# Reading a nanobody interface with a bacterial PIN domain protein

The starting design was a 126-residue nanobody (VHH) that could not be placed with confidence anywhere on its target, a bacterial PIN domain-containing protein. All structures and binding changes described here were computed, and none was checked by experiment.

Target sequence: MKFLLDTHILLWWLGNDNRLTSNERAVITNPEHLIFVSAASIWEMSIKKSLGKLSTPDNLLIVLKENNFQVLGIAAEHGLAIADLPKHHKDPFDRMLIVQAQTEGLILISQDSKFSQYDVPLLVS

Starting nanobody: EVQLVESGGGLVQPGGSLRLSCAASGRTDSIPVMAWYRQAPGKGRELVAGITRGGVTNYADSVKGRFTISRDNAKNTLYLQMNSLRPEDTAVYYCAASTNPLVDIDNLYPGTFYYWGQGTLVTVSS

The two are predicted to dock like this:
């Protein structure tokens, strides 16, 4: 099965944050699962780091590799698909995650209730 | 291990001011975020303010413009200057610290913080 982490789920995983549920941890640790992290999440984290709002590891890409996370690039097809996405969610990074999950056939892992308003596969907590 | 000790609580009249301090000791060389929480009787802990090691802050709407959070990284001490105090500010105030490097200052929950002080009581009453 193939999953896409939202940015908060990624941060909580890397930081061992107790807001991450036992079901979410079980899915992420399963060696038969492919876990993707979008370049959109990396971009959002980089903006927050530059503003001093978030501390990140010095070499985030190595940390992702050590966790066996695959980095998902943003394709032109993903950019085009944004135009057709209903405007329930205003955050451009979250909107990209929804489009990428739809386009690439990924199951989103998120606790954001707004994602349930979209036709996108979601991990049920 | 990190130990946190609050001080500066007390009784103050409405409109008054108070300054809380929190001394951190132990392994304090990497505390990316510290915060003040408060708990009124019969309520859960709520965020008052948070601050990163670099000085970026986040305040609850109820205290913006009245409270100022600061930290002295050299002394490993967190401060809360509370001005224009109101009866609804009456609570036990807790110092909290996270050693998690991936804490987002705009998204703080009590579960973000592993280390807590014992609390200091602030009473705002005539």
């Amino acid at each position: 099965m193939k999953f896409l982490l939202d940015t908060h789920i990624l941060l909580w995983w890397l930081g061992n944050d107790n807001r991450l549920t036992s079901n979410e941890r079980a899915v992420i640790t399963n060696p038969e699962h492919l876990i993707f992290v979008s370049a959109a999440s990396i971009w959002e984290m980089s903006i927050k780091k530059s503003l001093g709002k978030l501390s990140t590891p010095d070499n985030l890409l190595i940390v992702l590799k050590e966790n066996n996370f695959q980095v998902l690039g943003i394709a032109a097809e993903h950019g085009l698909a944004i135009a057709d996405l209903p405007k329930h969610h205003k955050d451009p990074f979250d909107r990209m995650l929804i489009v990428q999950a739809q386009t690439e056939g990924l199951i989103l892992i998120s606790q954001d209730s707004k994602f349930s308003q979209y036709d996108v596969p979601l991990l049920v907590s | 291990e990190v130990q946190l000790v609050e001080s500066g609580g007390g009784l103050v009249q409405p409109g008054g001011s108070l300054r809380l301090s929190c001394a951190a000791s132990g392994r304090t060389d990497s505390i990316p975020v510290m915060a003040w929480y408060r708990q009124a009787p019969g309520k859960g802990r709520e965020l008052v303010a948070g601050i990163t090691r670099g000085g970026v802050t986040n305040y609850a709407d109820s205290v913006k413009g009245r409270f100022t959070i600061s930290r002295d990284n050299a002394k490993n001490t967190l401060y809360l200057q509370m001005n224009s105090l109101r009866p609804e500010d009456t609570a036990v105030y807790y110092c909290a610290a996270s050693t998690n490097p991936l804490v987002d200052i705009d998204n703080l929950y009590p579960g973000t913080f592993y280390y807590w002080g014992q609390g200091t009581l602030v009473t705002v009453s005539s």

Residues are numbered sequentially along each chain, without an antibody numbering scheme. Each variant was built on the best design so far, called the reference, and compared with it. Substitutions lay in the nanobody's CDR3 loop unless assigned to CDR2.

## 1. P101Q and D104F

The first variant exchanged a proline for glutamine and an aspartate for phenylalanine. Without a reliable starting pose, neither old residue had known partners. As long as this pair was included, the binder was predicted to underperform the reference. Its placement stayed uncertain, so contacts could not explain the result.

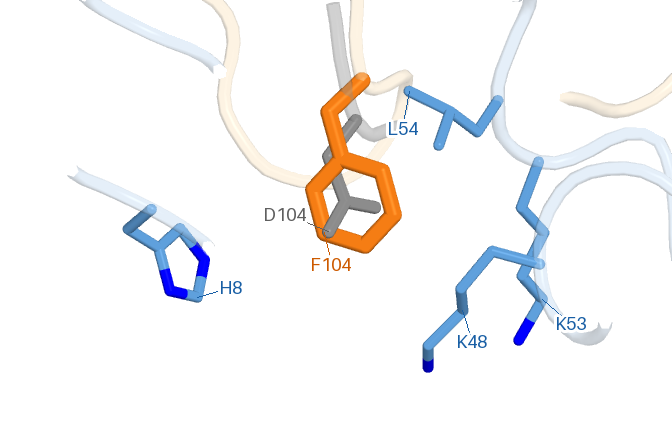
D104F is shown with target H8, K48, K53 and L54, with the old side chain gray, the new one orange and target residues blue, as in all close-ups. Dashes in these pictures mark polar contacts in a single prediction; the description keeps to bonds found in a majority of the models.

## 2. P101D and D106A

These substitutions added a negative charge at binder position 101 and removed one at 106, again with no starting contacts to consult. Predicted affinity went down. No dependable pose emerged to suggest why, and the starting design remained the reference.

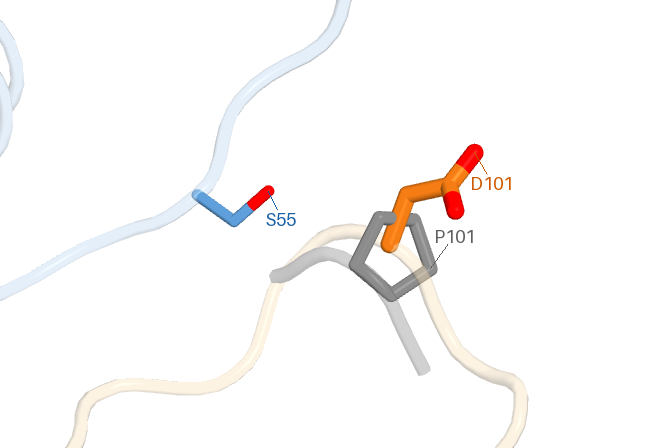
P101D is shown with target S55.

## 3. L102Y

Binder L102, whose contacts were likewise undefined, became a tyrosine. This variant was flagged as probably far tighter than the reference, and it became the new reference.

The complex now had a credible pose, with Y102 resting against target L11, L14 and G15 in a helix and S55, T56 and P57 in a loop. A broad aromatic ring with a polar tip plausibly spanned these two segments better than leucine could.

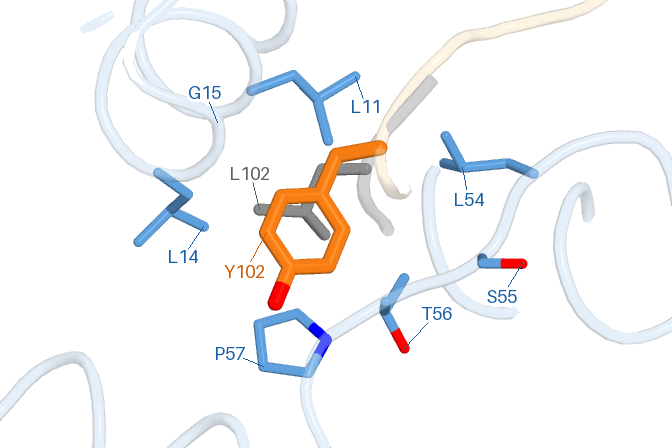
L102Y is shown with target L11, L14, G15 and L54 through P57.

## 4. N100Y, D106N and Y109W

Binder N100 had lain against target G15 and hydrogen-bonded to target D17. D106 had formed a salt bridge with target K53, and Y109 had leaned on target R19. With the reference as the baseline, the three substitutions sharply lowered predicted affinity.

The binder could no longer be placed reliably. Added bulk and a lost charge were both plausible causes, but their effects could not be separated.

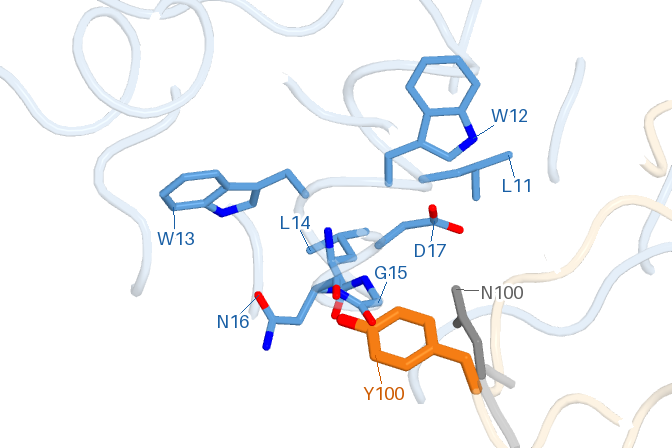
N100Y, with the variant laid onto the reference pose, is shown with target L11 through D17.

## 5. V56I, P101L and V103F

In CDR2, binder V56 had rested on target G52, while in CDR3 P101 had grazed target S55 and V103 had brushed target K53 and L54. With all three substitutions included, the binder was expected to fall far short of the reference. Its pose became uncertain. Three larger hydrophobic side chains may have crowded the interface, or losing proline may have loosened the loop.

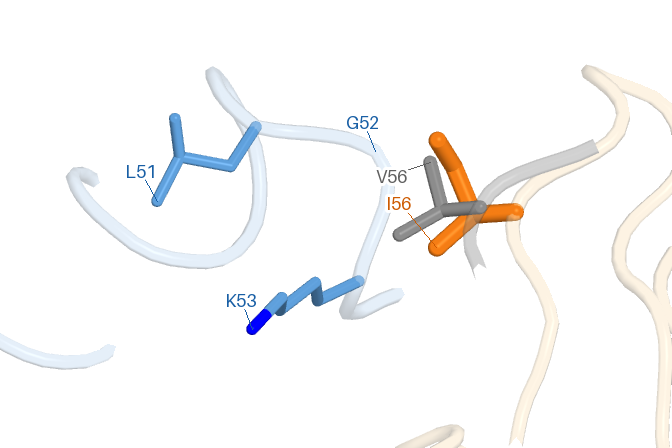
V56I is shown with target L51, G52 and K53.

## 6. T52N and Y109S

Binder T52 in CDR2 had only just reached target G52, and Y109 had lain against target R19. Predicted affinity rose greatly, and both substitutions were carried forward.

N52 hydrogen-bonded to the backbone of target G52, while S109 hardly met R19. Hydrogen bonds also appeared from binder D104 to target H8 and from the binder's N107 backbone to target R19. Asparagine's longer reach may have helped, as may the room left by removing a ring, but neither substitution was tested alone.

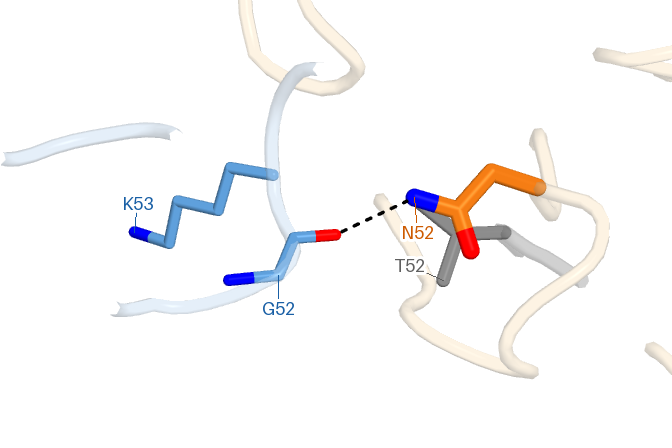
T52N is shown with target G52 and K53.

## 7. T112D

Binder T112, which had hydrogen-bonded to target R19, became an aspartate. The prediction marked this variant as probably indistinguishable from the reference, so T112 stayed.

D112 formed a salt bridge with R19, and binder Y102 gained contact with target L11, but binder D104 and N107 lost their hold on target H8. Gains and losses may have cancelled. Salt bridges can also yield little net benefit, because both charges must shed water to pair.

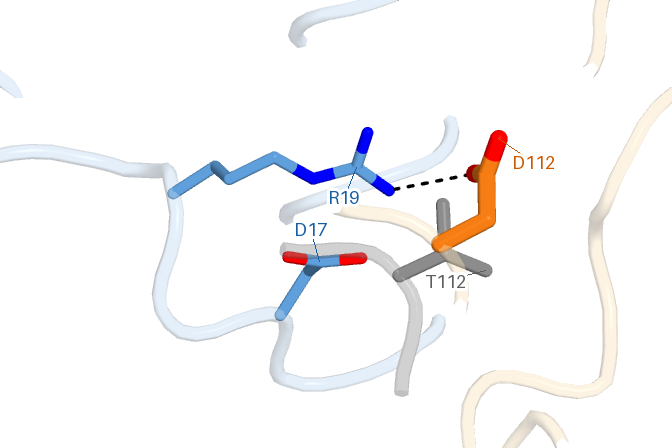
T112D is shown with target D17 and R19.

## 8. V103F

Here V103F was tried alone, replacing a valine that had lightly touched target K53 and L54. Relative to the reference, it greatly lowered modelled affinity.

The ring only skimmed target K53, L54 and S55, and binder Y114 lost its packing against target N18. Phenylalanine apparently found no pocket and may have displaced the loop, although these modest changes did not fully explain so large a drop.

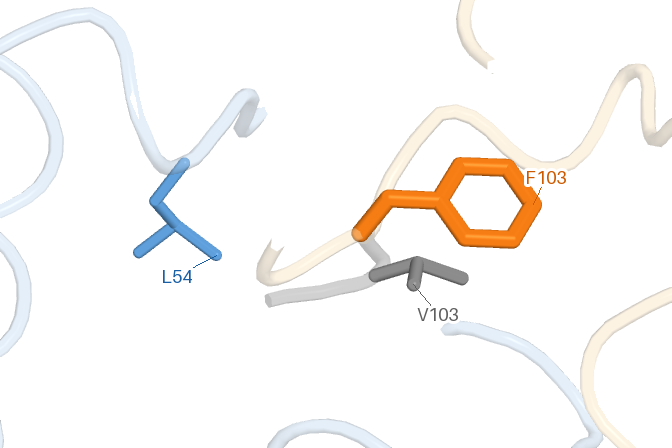
V103F is shown with target L54.

## 9. V103Q, I105Q and Y114K

Binder V103 had made only its glancing contacts. I105 had rested on target K53, with a hydrogen bond between their backbones, and Y114 had contacted target N18 and bonded to the backbone of target N16. With these substitutions included, the binder was predicted to outbind the reference, and it took over that role.

Q103 hydrogen-bonded to target R19, Q105 preserved the K53 contacts, and K114 had no lasting partner. Binder N100 gained a hydrogen bond to the target's L11 backbone and packing against D17, while binder D106 added a salt bridge to target K48. The hydrogen bonds from binder D104 to target H8 and from binder N107 to target R19 disappeared. A polar residue at 103 may have helped reseat the loop, but the credit belonged to the set.

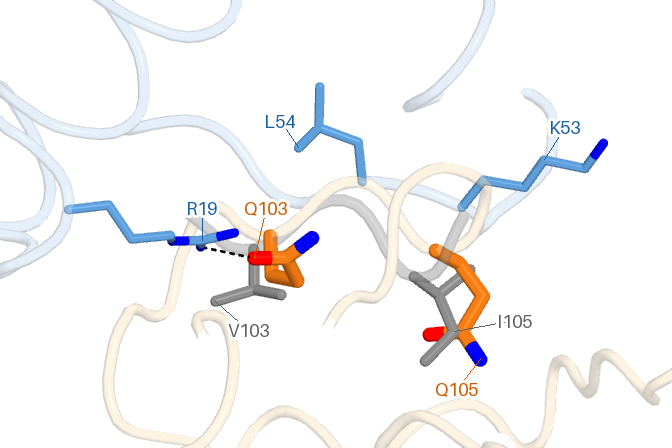
V103Q and I105Q are shown with target R19, K53 and L54.

## 10. N100P, D104E and N107S

Binder N100 had hydrogen-bonded to target L11 and D17, D104 had paired with target K48, and N107 had hydrogen-bonded to target H8. Predicted affinity fell steeply.

No trustworthy pose remained. Proline lacks asparagine's side-chain amide and constrains the backbone, while the other substitutions changed the reach of polar groups. Any of them could have disrupted the network.

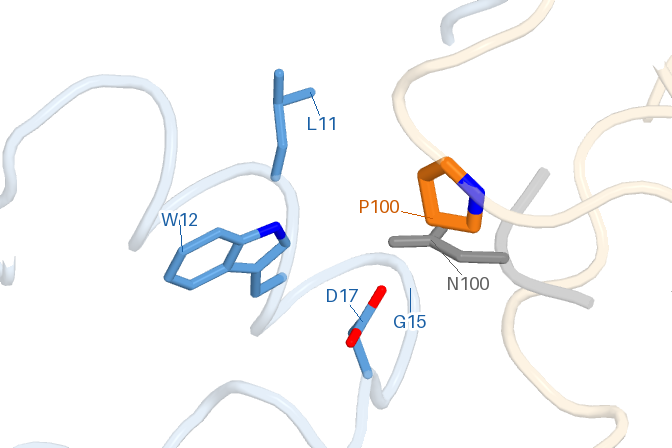
N100P is shown with target L11, W12, G15 and D17.

## 11. D106Y

Tyrosine replaced binder D106, which had formed salt bridges with target K48 and K53. The variant was flagged as probably much looser than the reference.

Y106 still lay against K53, but both salt bridges were gone, as was the bond from binder N100 to target L11. Packing seemed a poor replacement for a negative charge beside these lysines.

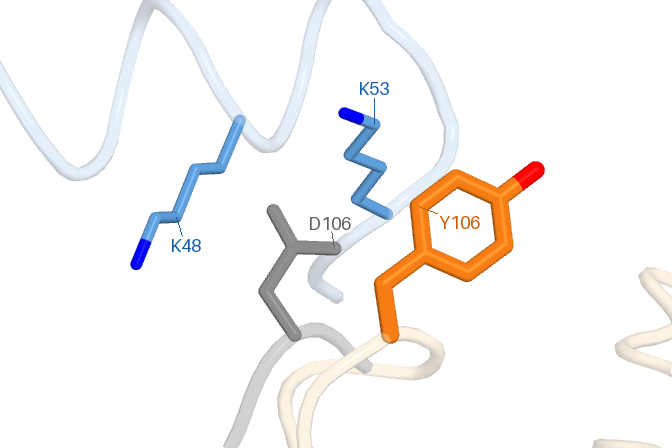
D106Y is shown with target K48 and K53.

## 12. Q105I and G111L

Binder Q105, which had contacted target K53, reverted to isoleucine, and G111, whose backbone had hydrogen-bonded to target R19, became leucine. Against the reference, the pair lowered computed affinity.

I105 kept the same contacts, whereas L111 traded the hydrogen bond for packing on R19. New hydrogen bonds formed elsewhere to target H8, D17 and R19, but binder N100 lost its bond to target L11, Y102 left target S55, and D106 lost its bridge to target K48. Replacing a flexible glycine may have reshaped the loop, though the reversion could also have contributed.

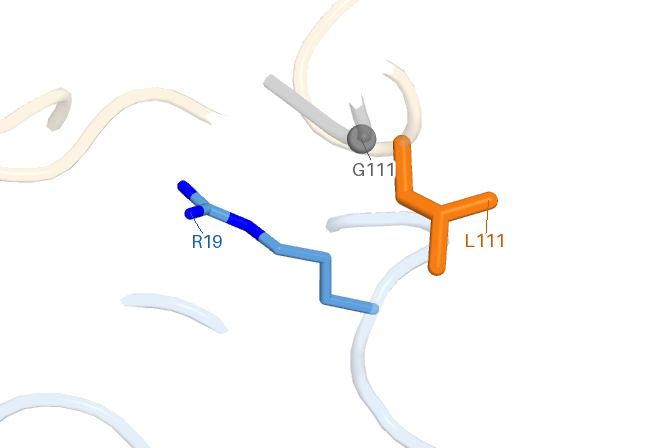
G111L is shown with target R19.

## 13. N52D and S109N

Binder N52 in CDR2 had bonded to the backbone of target G52, and S109 had grazed target R19. As long as both substitutions were present, the binder was expected to trail the reference by a wide margin.

Neither new residue held a steady contact. Binder V56 also left target G52, and the links from N100 to target L11 and D106 to target K48 were lost. Charged aspartate cannot donate a side-chain hydrogen bond as asparagine can, which may have released CDR2, but S109N could not be excluded.

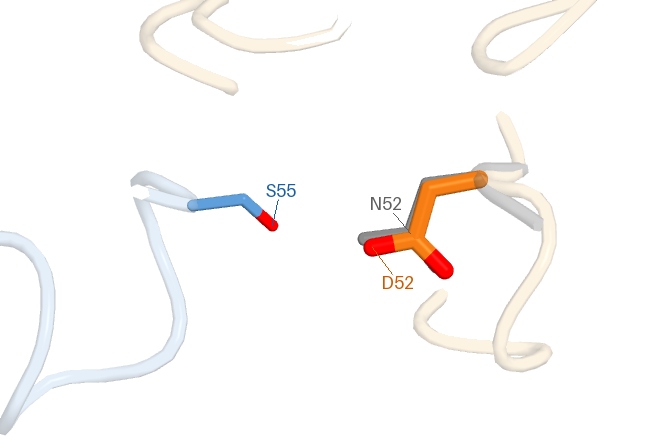
N52D, with the old binder laid onto the new pose, is shown with target S55.

## 14. D106R

This substitution reversed the charge of binder D106, the partner of target K48 and K53. Predicted affinity dropped sharply, and the pose became uncertain. Arginine was probably repelled by the lysines. Together with D106Y, this pointed to a need for negative charge here.

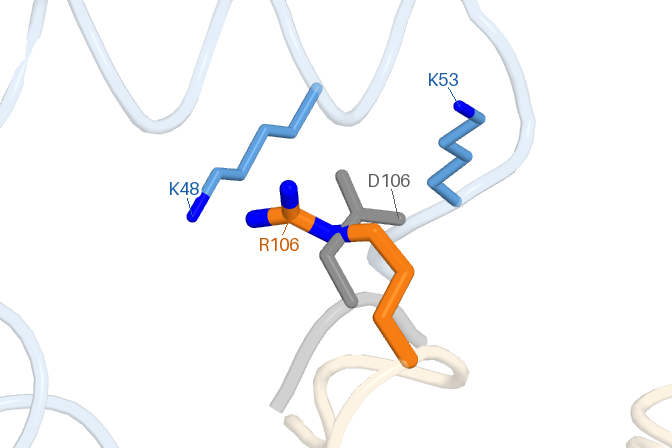
D106R is shown with target K48 and K53.

## 15. Y102L and T112D

Binder Y102 had spanned the target's helix and loop, and T112 had hydrogen-bonded to target R19. The prediction flagged the pair as probably far looser than the reference.

The binder again lacked a reliable placement. Since T112D had been roughly neutral in an earlier background, the return to leucine was the likelier cause.

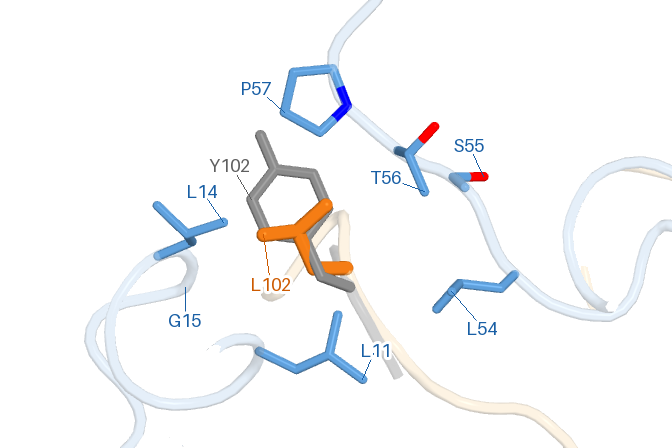
Y102L is shown with target L11, L14, G15 and L54 through P57.

## 16. Y102F

This substitution removed only the hydroxyl of binder Y102, a residue that had contacted target L11, L14, G15, S55, T56 and P57. With the reference as the baseline, it greatly reduced predicted affinity.

F102 no longer reached L11 or S55, and binder N100 lost its bond to target L11. The hydroxyl may have helped seat the ring, although it showed no hydrogen bond to the target that would explain the size of the loss.

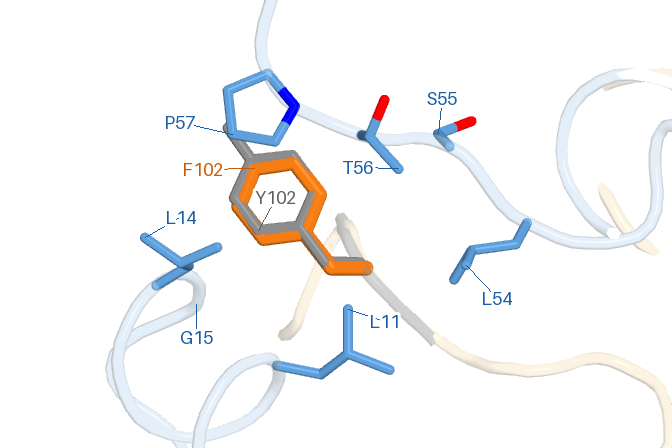
Y102F is shown with target L11, L14, G15 and L54 through P57.

## 17. Y102F and G111S

The same change to the bridging tyrosine was combined with serine in place of binder G111, whose backbone had bonded to target R19. With both included, the binder was predicted to perform far below the reference.

F102 sat differently, reaching target M45 and L60 and forming a backbone hydrogen bond with S55 while leaving G15. S111 hydrogen-bonded to target D17 and R19, but binder N100 exchanged its bonds to target L11 and D17 for one to G15. The new contacts apparently failed to compensate for the disturbed arrangement.

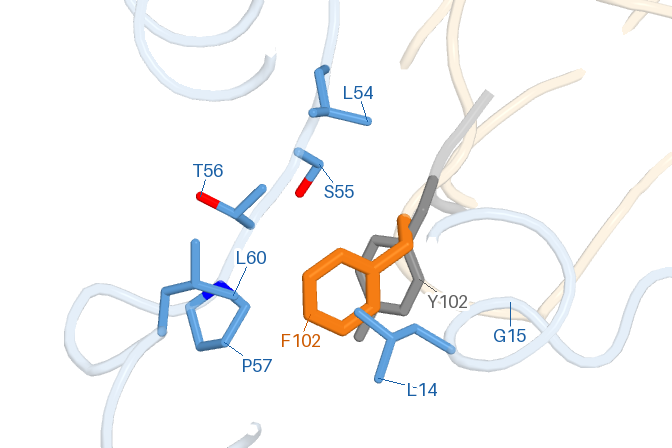
Y102F is shown with target L14, G15, L54 through P57 and L60.

## 18. S109D and T112Q

Binder S109 had brushed target R19, and T112 had hydrogen-bonded to it. Predicted affinity went far down.

D109 formed a salt bridge with R19, while Q112 merely rested against it. Binder D104 regained its bond to target H8, but the bonds from G111 to target R19, N100 to target L11 and D106 to target K48 vanished. The pair may have pulled CDR3 out of position, costing more than the salt bridge returned.

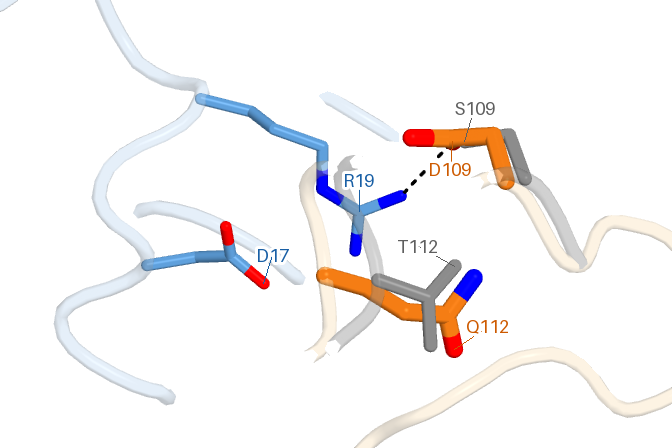
T112Q and S109D are shown with target D17 and R19.

## The best design and what the target favors

Variant 9 was the best overall, with a confidently modelled interface and predicted binding far better than the start. It carried T52N, L102Y, V103Q, I105Q, Y109S and Y114K.

Final nanobody: EVQLVESGGGLVQPGGSLRLSCAASGRTDSIPVMAWYRQAPGKGRELVAGINRGGVTNYADSVKGRFTISRDNAKNTLYLQMNSLRPEDTAVYYCAASTNPYQDQDNLSPGTFKYWGQGTLVTVSS

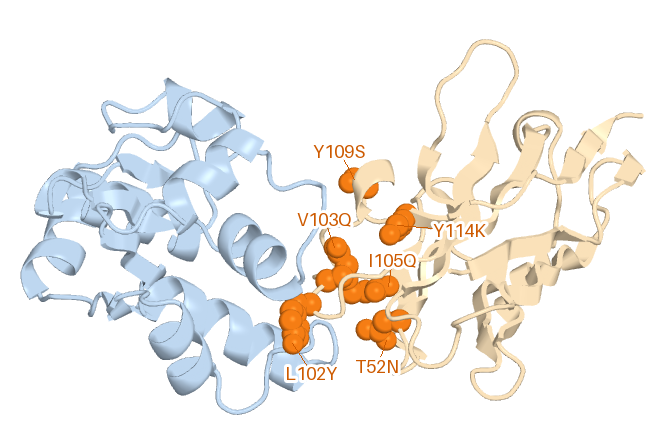
The final complex is shown with the target pale blue, the binder pale orange and side chains that differ from the start as orange spheres.

The predictions favored an interface carried mainly by CDR3. The clearest preferences were tyrosine at binder position 102, spanning the target's L11 to G15 helix segment and S55 to P57 loop, and aspartate at 106, facing target K48 and K53. Leucine or phenylalanine at 102 and tyrosine or arginine at 106 were strongly disfavored.

Around these anchors, the predictions favored well-placed polar groups, though the evidence came mostly from combined substitutions. Asparagines at binder positions 52, 100 and 107 engaged the target's G52 backbone, its L11 and D17, and its H8, respectively. Binder D104 paired with target K48, and the Q105 backbone held target K53. Binder Q103, T112 and the G111 backbone shared target R19.

The models argued against an aromatic ring at binder position 103 and against combinations that disturbed N100 or replaced G111. Variants with a new salt bridge to target R19 brought no predicted gain, so an added contact should always be weighed against those the rest of the loop gives up.